The target was UPF0235 protein CFH03_01348, from an unclassified member of the Alphaproteobacteria; the sequence used may be just one domain of it. The binder was a 69-residue minibinder with two helices.

Target sequence: MADSSPFSKAPGGTFLNLRLTPKASENRIGPVVTDADGEAVLKVAVTAPPEDGKANKAMIKLLAQSWRLPKIALSVKKGATGQRKTLLIDAPVAELLKRVDKNS

Starting binder: NRAAALLRELREVQRRFARLQRALYRRMRRALEQNGGDELLEAVMEFVSALFNRGDDRFDREEERILRQ

Folding the sequences together gives this model.
């Protein structure tokens, strides 16, 4: 039995599994999807180019702005150069779930 | 060249400042969790968060402008 949420508890915060699409036509957060291995991921799209540094920075700015967090509260823990990423977010899981649960 | 070297020094200072901002944010977050429902502390955290983001955004814009030359 596994929790399929893209969020999971981390020491002092939350891990987030996501899939980043660079060079999109618009910035977008969501939806949550199940990938091929059954893991829940949050899809995120940014207009910034696919260079990992630029797309990652745009992703963090978008999420921080939407979730009312400082950008320094979000960091990439895994997948800095790939599309599948794990972020560490310095905020409780319950707080983040409220913000996603608003039909993003 | 000399401008590029100075910009690299400024980036290092910015990174050190960001680490301090993160440490402060984490301390404030812990205090809020210990004092749940404190509306003043929440307002202070939102204000500080916005201030940190605005400063970081300004630095990114100026760095990009300079490096384009």
């Amino acid at each position: 039995m596994a929790d399929s949420s893209p969020f999971s508890k981390a020491p002092g915060g939350t891990f987030l599994n996501l899939r980043l699409t660079p060079k999109a036509s618009e910035n977008r957060i969501g939806p949550v999807v199940t990938d091929a291995d059954g893991e829940a991921v949050l899809k995120v799209a940014v207009t910034a180019p696919p260079e990992d540094g630029k797309a990652n920075k745009a992703m963090i700015k978008l999420l921080a702005q939407s979730w009312r967090l400082p950008k320094i509260a979000l960091s990439v823990k895994k997948g800095a150069t790939g599309q599948r990423k794990t972020l560490l977010i310095d905020a409780p899981v319950a707080e983040l779930l409220k913000r996603v649960d608003k039909n993003s | 060249n000399r401008a590029a070297a100075l910009l690299r020094e400024l980036r290092e200072v910015q990174r050190r400042f960001a680490r301090l901002q993160r440490a402060l944010y984490r301390r404030m977050r812990r205090a809020l969790e210990q004092n749940g429902g404190d509306e003043l502390l929440e307002a202070v955290m939102e204000f500080v968060s916005a201030l940190f983001n605005r400063g970081d955004d300004r630095f990114d814009r100026e760095e990009e402008r300079i490096l384009r030359q």

The target site combined helices and loops. It included a stretch from Arg68 to Ala73, nearby Lys57, Lys61 and Ala64, and a second patch made up of Asp90, Ala91, Pro92, Glu95 and Arg99.

All structures and binding changes described here were computational predictions, not observations. Each variant was built on the working design, meaning the best one so far, and compared with it. Changes were always made in the binder, which at the start had no reliably predicted position on the target.

## Variant 1: positions 52 and 53

Lysine in place of Phe52 and arginine in place of Asn53, both in the second helix, were disfavored by the calculation. The pair traded an aromatic ring and a small amide for two long, positive side chains. The binder's placement was uncertain before and after, so no contact could explain the result, and the starting sequence remained the working design.

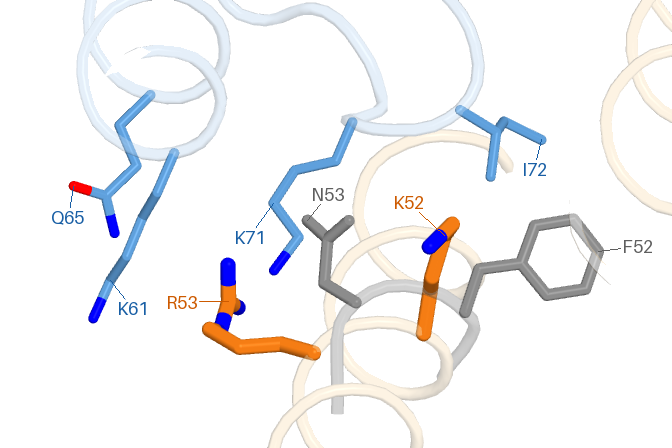
Lys52 and Arg53 near target Lys61, Gln65, Lys71 and Ile72, with the old binder laid onto the new pose; old side chains are gray, new ones orange and target residues blue. These views use one predicted model apiece and draw its polar contacts as dashes; the text follows the consensus of the predictions, so the two can differ.

## Variant 2: positions 26, 29 and 33

The first helix received glutamine in place of Arg26, glutamate in place of Arg29 and tyrosine in place of Glu33. The calculation disfavored the set, and it was dropped. This stretch became more negative overall, but without a dependable model of the complex, the loss could not be tied to charge.

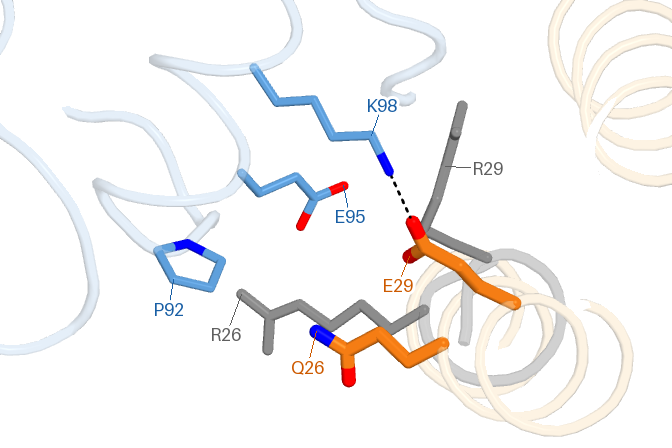
Glu29 and Gln26 with target Pro92, Glu95 and Lys98, the old binder superimposed on the new pose.

## Variant 3: positions 5 and 33

With arginine in place of Ala5 and alanine in place of Glu33, both in the first helix, the calculation was essentially indifferent. Neither new side chain touched the target consistently, so the added charge at one position and the trimming at the other had no evident interface role. The working design stayed as it was.

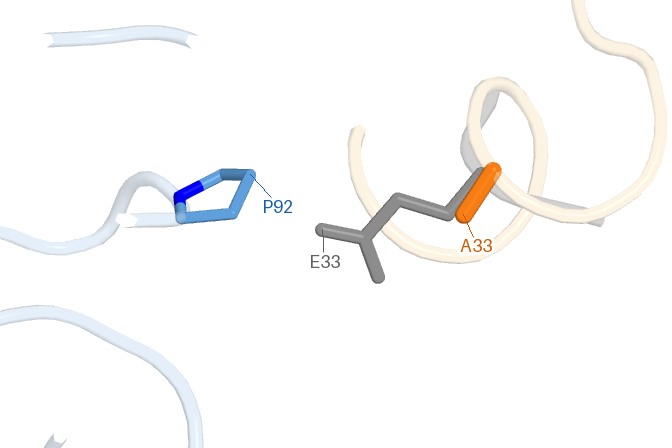
Alanine in place of Glu33, shown with target Pro92.

## Variant 4: positions 21 and 49

Tyrosine in place of Gln21 in the first helix, together with tyrosine in place of Ser49 in the second, was disfavored. Aromatic rings can bury much surface, but they need room, especially when replacing something as small as serine. The binder's position remained too uncertain to tell whether crowding mattered, and neither change was kept.

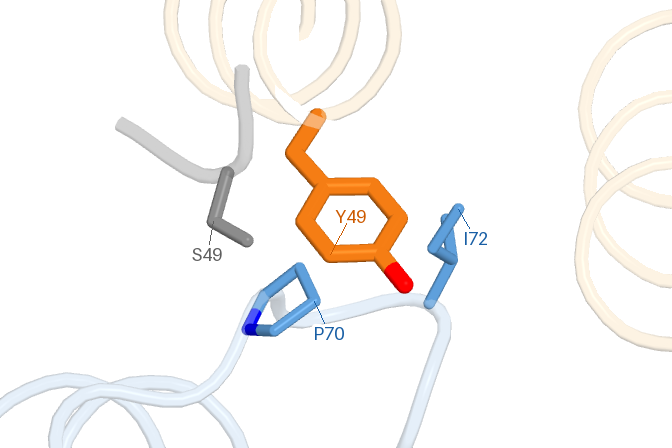
Tyrosine in place of Ser49, shown with target Pro70 and Ile72.

## Variant 5: positions 25 and 29

Next came alanine in place of Tyr25 and tyrosine in place of Arg29, a combination the calculation disfavored. In effect, an aromatic ring moved one turn along the first helix and a positive charge disappeared. No trustworthy contacts were available to explain the loss, and both original residues stayed.

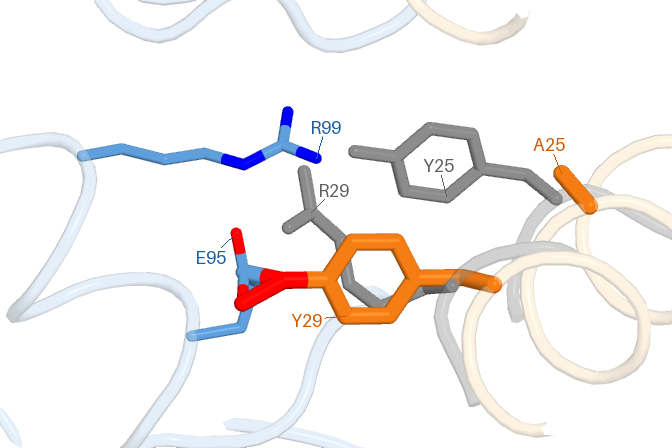
Tyr29 and Ala25 with target Glu95 and Arg99, the old binder overlaid on the new pose.

## Variant 6: positions 18 and 22

The calculation disfavored aspartate in place of Ala18 combined with asparagine in place of Arg22. Both new residues generally support a helix less well than those they replaced, so the first helix may have been weakened. That was an inference from chemistry alone, since the binder still lacked a settled position. The variant was set aside.

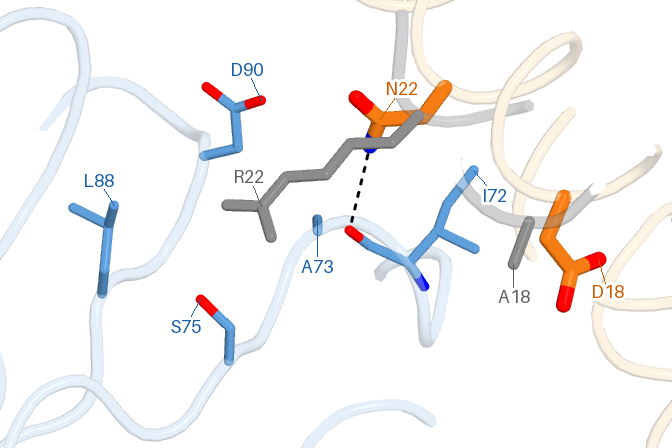
Asn22 and Asp18 with target Ile72, Ala73, Ser75, Leu88 and Asp90.

## Variant 7: positions 52 and 56

In the second helix, glutamine in place of Phe52 and tyrosine in place of Asp56 were disfavored as a pair. A hydrophobic ring gave way to a polar amide, while an acid one turn later became aromatic. How either met the target could not be reliably modelled, and the working design was unchanged.

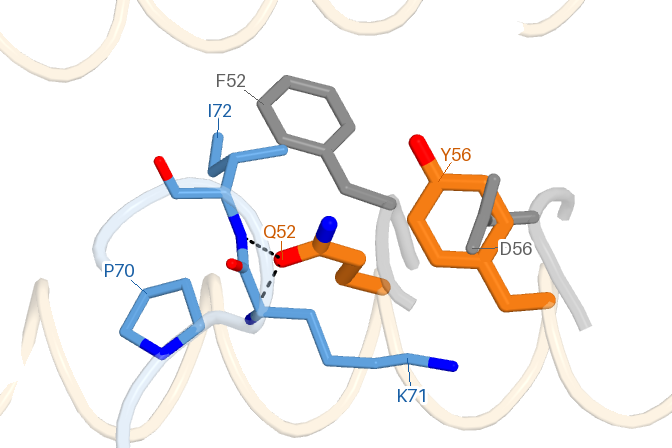
Gln52 and Tyr56 with target Pro70, Lys71 and Ile72.

## Variant 8: positions 21, 25 and 52

This variant carried threonine in place of Gln21 and valine in place of Tyr25 in the first helix, plus methionine in place of Phe52 in the second. It was disfavored by the calculation and discarded. It removed two aromatic rings and added two beta-branched residues, which tend to suit helices poorly. With docking still uncertain, lost packing could not be distinguished from a less stable fold.

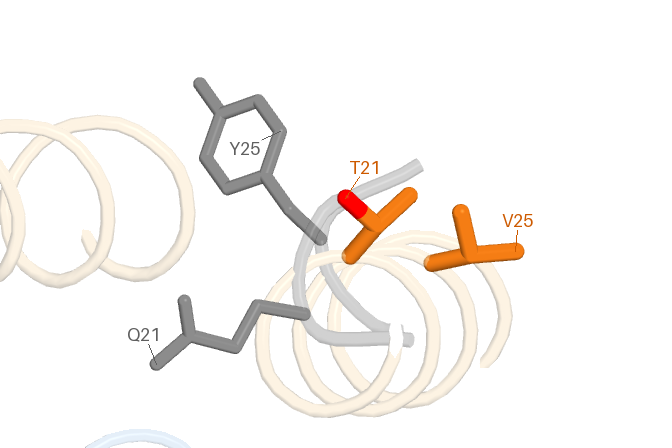
Val25 and Thr21, with the old binder laid onto the new pose and no target residue close enough to draw.

## Variant 9: positions 26, 46 and 57

Valine in place of Arg26, in the first helix, was combined with leucine in place of Glu46 and phenylalanine in place of Asp57, in the second. The calculation disfavored all three taken together, so none was retained. Charged side chains became hydrophobic ones, giving up possible salt bridges at a site rich in charge, though no dependable contacts confirmed this reading.

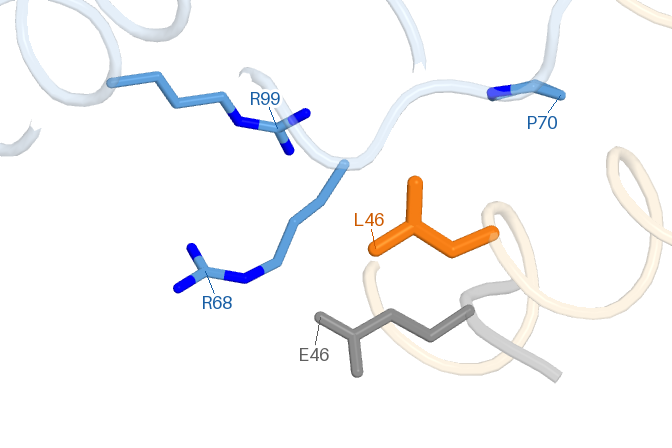
Leucine in place of Glu46, shown with target Arg68, Pro70 and Arg99.

## Variant 10: positions 22 and 57

Alanine in place of Arg22 and tyrosine in place of Asp57 made a variant that the calculation disfavored. Each helix lost one charged residue. The complex remained poorly defined, leaving the cause open, and the starting sequence continued as the working design.

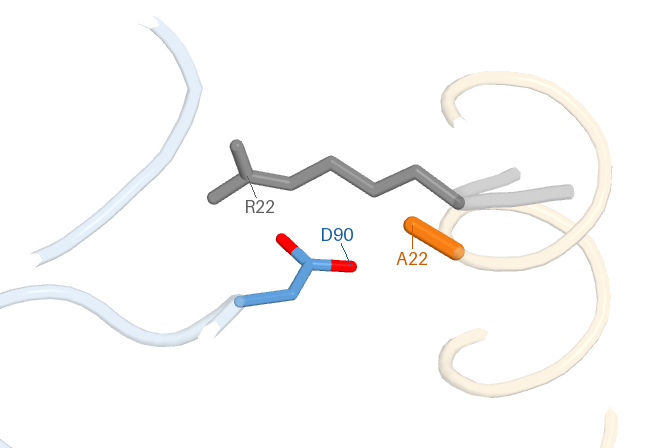
Alanine in place of Arg22 with target Asp90, the old binder superimposed on the new pose.

## Variant 11: positions 25 and 52

Alanine in place of Tyr25, paired with asparagine in place of Phe52, was disfavored and not kept. Each helix gave up an aromatic ring, and no reliable placement emerged. Every variant so far that had replaced either ring had lost ground, hinting that they mattered, although neither had been changed alone.

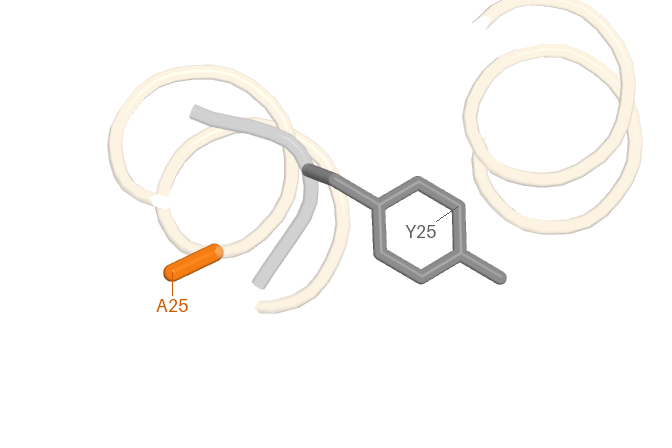
Alanine in place of Tyr25, with the old binder overlaid on the new pose and no target residue near enough to draw.

## Variant 12: positions 6, 32 and 42

The first helix took glutamine in place of Leu6 and tyrosine in place of Leu32, and the second took leucine in place of Glu42. The calculation strongly favored this variant, which became the working design.

The binder now had a well-defined position, yet the new residues contributed little direct contact. Gln6 and Tyr32 had no lasting contact with the target, and Leu42 only grazed target Glu95. Removing an acid near that glutamate may have relieved repulsion, or the changes may have adjusted how the helices sat together. No single change could be credited.

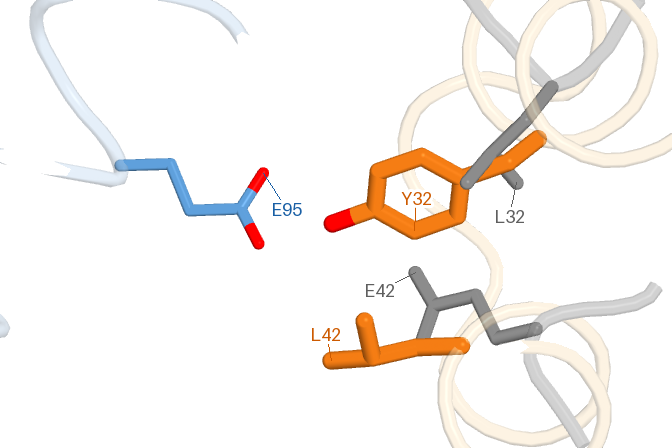
Leu42 and Tyr32, replacing glutamate and leucine, with target Glu95.

## Variant 13: positions 25, 29 and 60

Proline in place of Tyr25 and lysine in place of Arg29 in the first helix, with glutamate in place of Asp60 in the second, were heavily disfavored.

In the working design, Tyr25 lay against target Pro70, Ile72, Ala73 and Asp90, and hydrogen-bonded to the backbone of that aspartate. Arg29 rested on target Ala91 and Pro92 and formed a salt bridge with Glu95, while Asp60 paired with target Lys57. The variant no longer docked reliably. Proline was the likeliest cause, because it removed a well-connected ring and tends to break helices, whereas the other two changes preserved charge. All three were discarded.

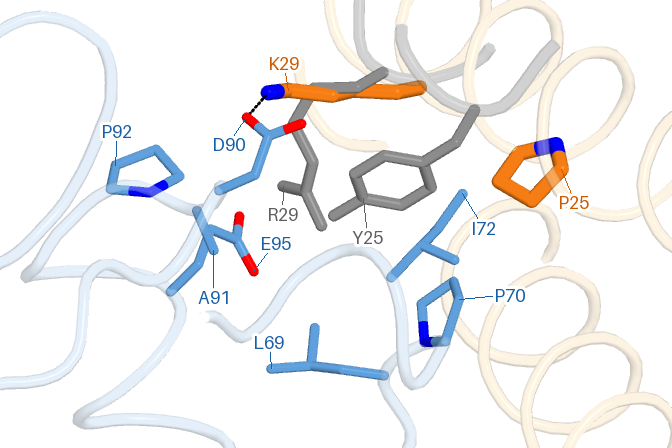
Pro25 and Lys29 with target Leu69, Pro70, Ile72, Asp90, Ala91, Pro92 and Glu95.

## Variant 14: positions 10 and 24

Isoleucine in place of Leu10 and isoleucine in place of Leu24, both in the first helix, were favored by the calculation and carried forward. Neither position was in steady contact with the target before or after, so the interface did not explain the gain. Isoleucine matches leucine in size but branches nearer the backbone, which may have altered packing within the binder.

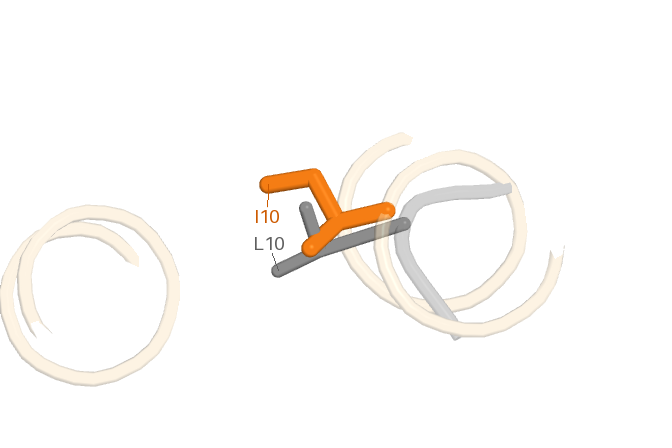
Isoleucine in place of Leu10, with no target residue close enough to draw.

## Variant 15: positions 22 and 29

With glutamate in place of Arg22 and glutamate in place of Arg29, the design was disfavored by a wide margin.

From the first helix, Arg22 had leaned on target Ile72, while Arg29 had touched target Ala91 and formed a salt bridge with Glu95. After the charge reversals, the binder lost its defined position. Two new acids facing a patch that held target Asp90 and Glu95 plausibly turned attraction into repulsion. The working design kept both arginines.

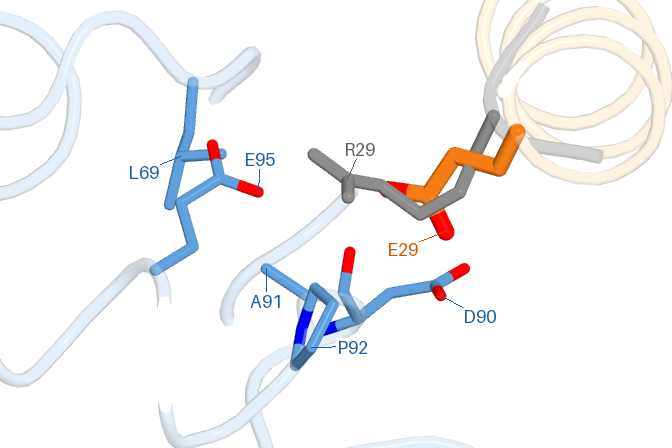
Glutamate in place of Arg29 with target Leu69, Asp90, Ala91, Pro92 and Glu95, the variant laid onto the earlier design's pose.

## Variant 16: positions 18 and 53

Tyrosine in place of Ala18 in the first helix and tyrosine in place of Asn53 in the second were strongly disfavored by the calculation, and the variant was dropped.

Locally, the changes looked productive. Ala18 had only brushed target Ile72, whereas Tyr18 packed against it. Asn53 had hydrogen-bonded to the backbone of target Leu69 and Lys71 and nestled against Pro70 and Lys71. Tyr53 kept the Leu69 bond and Lys71 packing, lost the other two contacts, and reached target Ala64 and Gln65 with both packing and backbone hydrogen bonds.

Elsewhere, Phe52 gained contact with target Pro70, and Asp56 a salt bridge with target Lys71. However, Arg26 and Asp57 lost their salt bridges to target Asp90 and Lys61, respectively, and Ser49 left target Leu69. The bulky rings seemed to have shifted the binder into a poorer overall fit, showing that new contacts can come at the expense of existing ones.

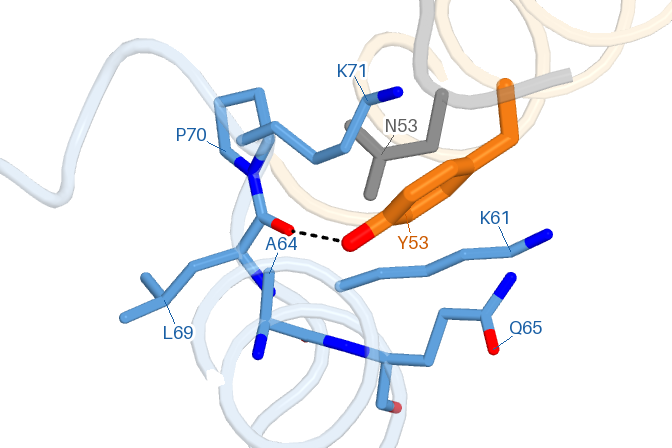
Tyrosine in place of Asn53, shown with target Lys61, Ala64, Gln65, Leu69, Pro70 and Lys71.

## Variant 17: positions 37 and 56

Lysine in place of Gly37, in the loop between the helices, and serine in place of Asp56, in the second helix, were favored by the calculation. Both entered the working design.

Position 37 had no persistent target contact with either residue. Asp56 had packed against target Lys71, which the smaller serine scarcely reached, and binder Glu33 now sat close to the like-charged target Glu95. These contacts did not account for the improvement, which may have arisen from the loop's shape or the binder's overall charge.

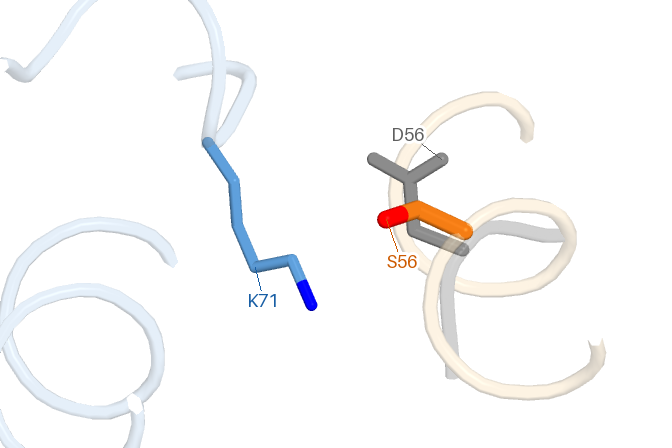
Serine in place of Asp56, shown with target Lys71.

## The resulting design

The best design overall was variant 17, which the calculation favored far above the start and modelled with a confident interface. It carried Gln6, Tyr32 and Leu42 from variant 12, Ile10 and Ile24 from variant 14, and Lys37 and Ser56.

Final binder: NRAAAQLREIREVQRRFARLQRAIYRRMRRAYEQNGKDELLLAVMEFVSALFNRGSDRFDREEERILRQ

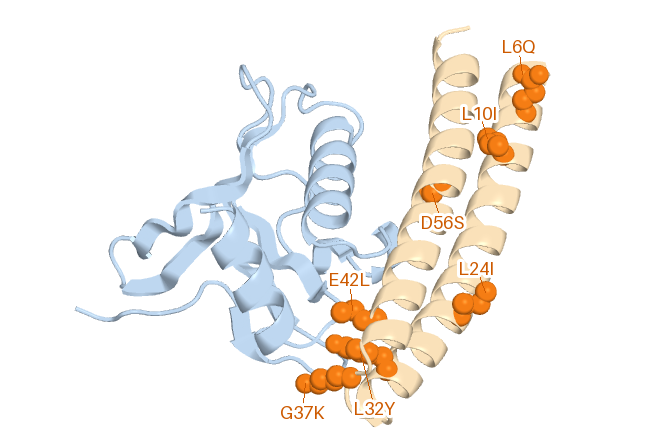
The whole final complex, with the target pale blue, the binder pale orange and side chains that differ from the start as orange spheres.

## What the predictions favored at this site

The modelled interface rested on residues present from the start, while the accepted changes touched the target little or not at all. Because changes always came in groups, preferences at single positions remained inferences.

On the first helix, the predictions favored an aromatic hydrogen-bonding residue at 25, where tyrosine covered target Pro70, Ile72 and Ala73 and bonded to the backbone of Asp90. The long side chains of Gln21 and Arg22 also packed against target Ile72. Position 29 suited arginine, which lay across target Ala91 and Pro92 and paired with Glu95.

On the second helix, compact polar residues fitted the target's loop. Ser49 sat against target Leu69 and Pro70, and Asn53 bonded to the backbone of target Leu69 and Lys71. Acids met the surrounding positive charges: Glu46 paired with target Arg68 and Arg99, Asp57 with Lys61 and Lys71, Asp60 with Lys71, and Glu63 with Lys57.

The predictions argued against variants that replaced Tyr25 or Phe52, put acids at 22 and 29, placed bulky rings at 18, 21, 49 or 53, or stripped the charge from 46 and 57. They favored keeping those features of the interface intact while adjusting the residues around and behind it.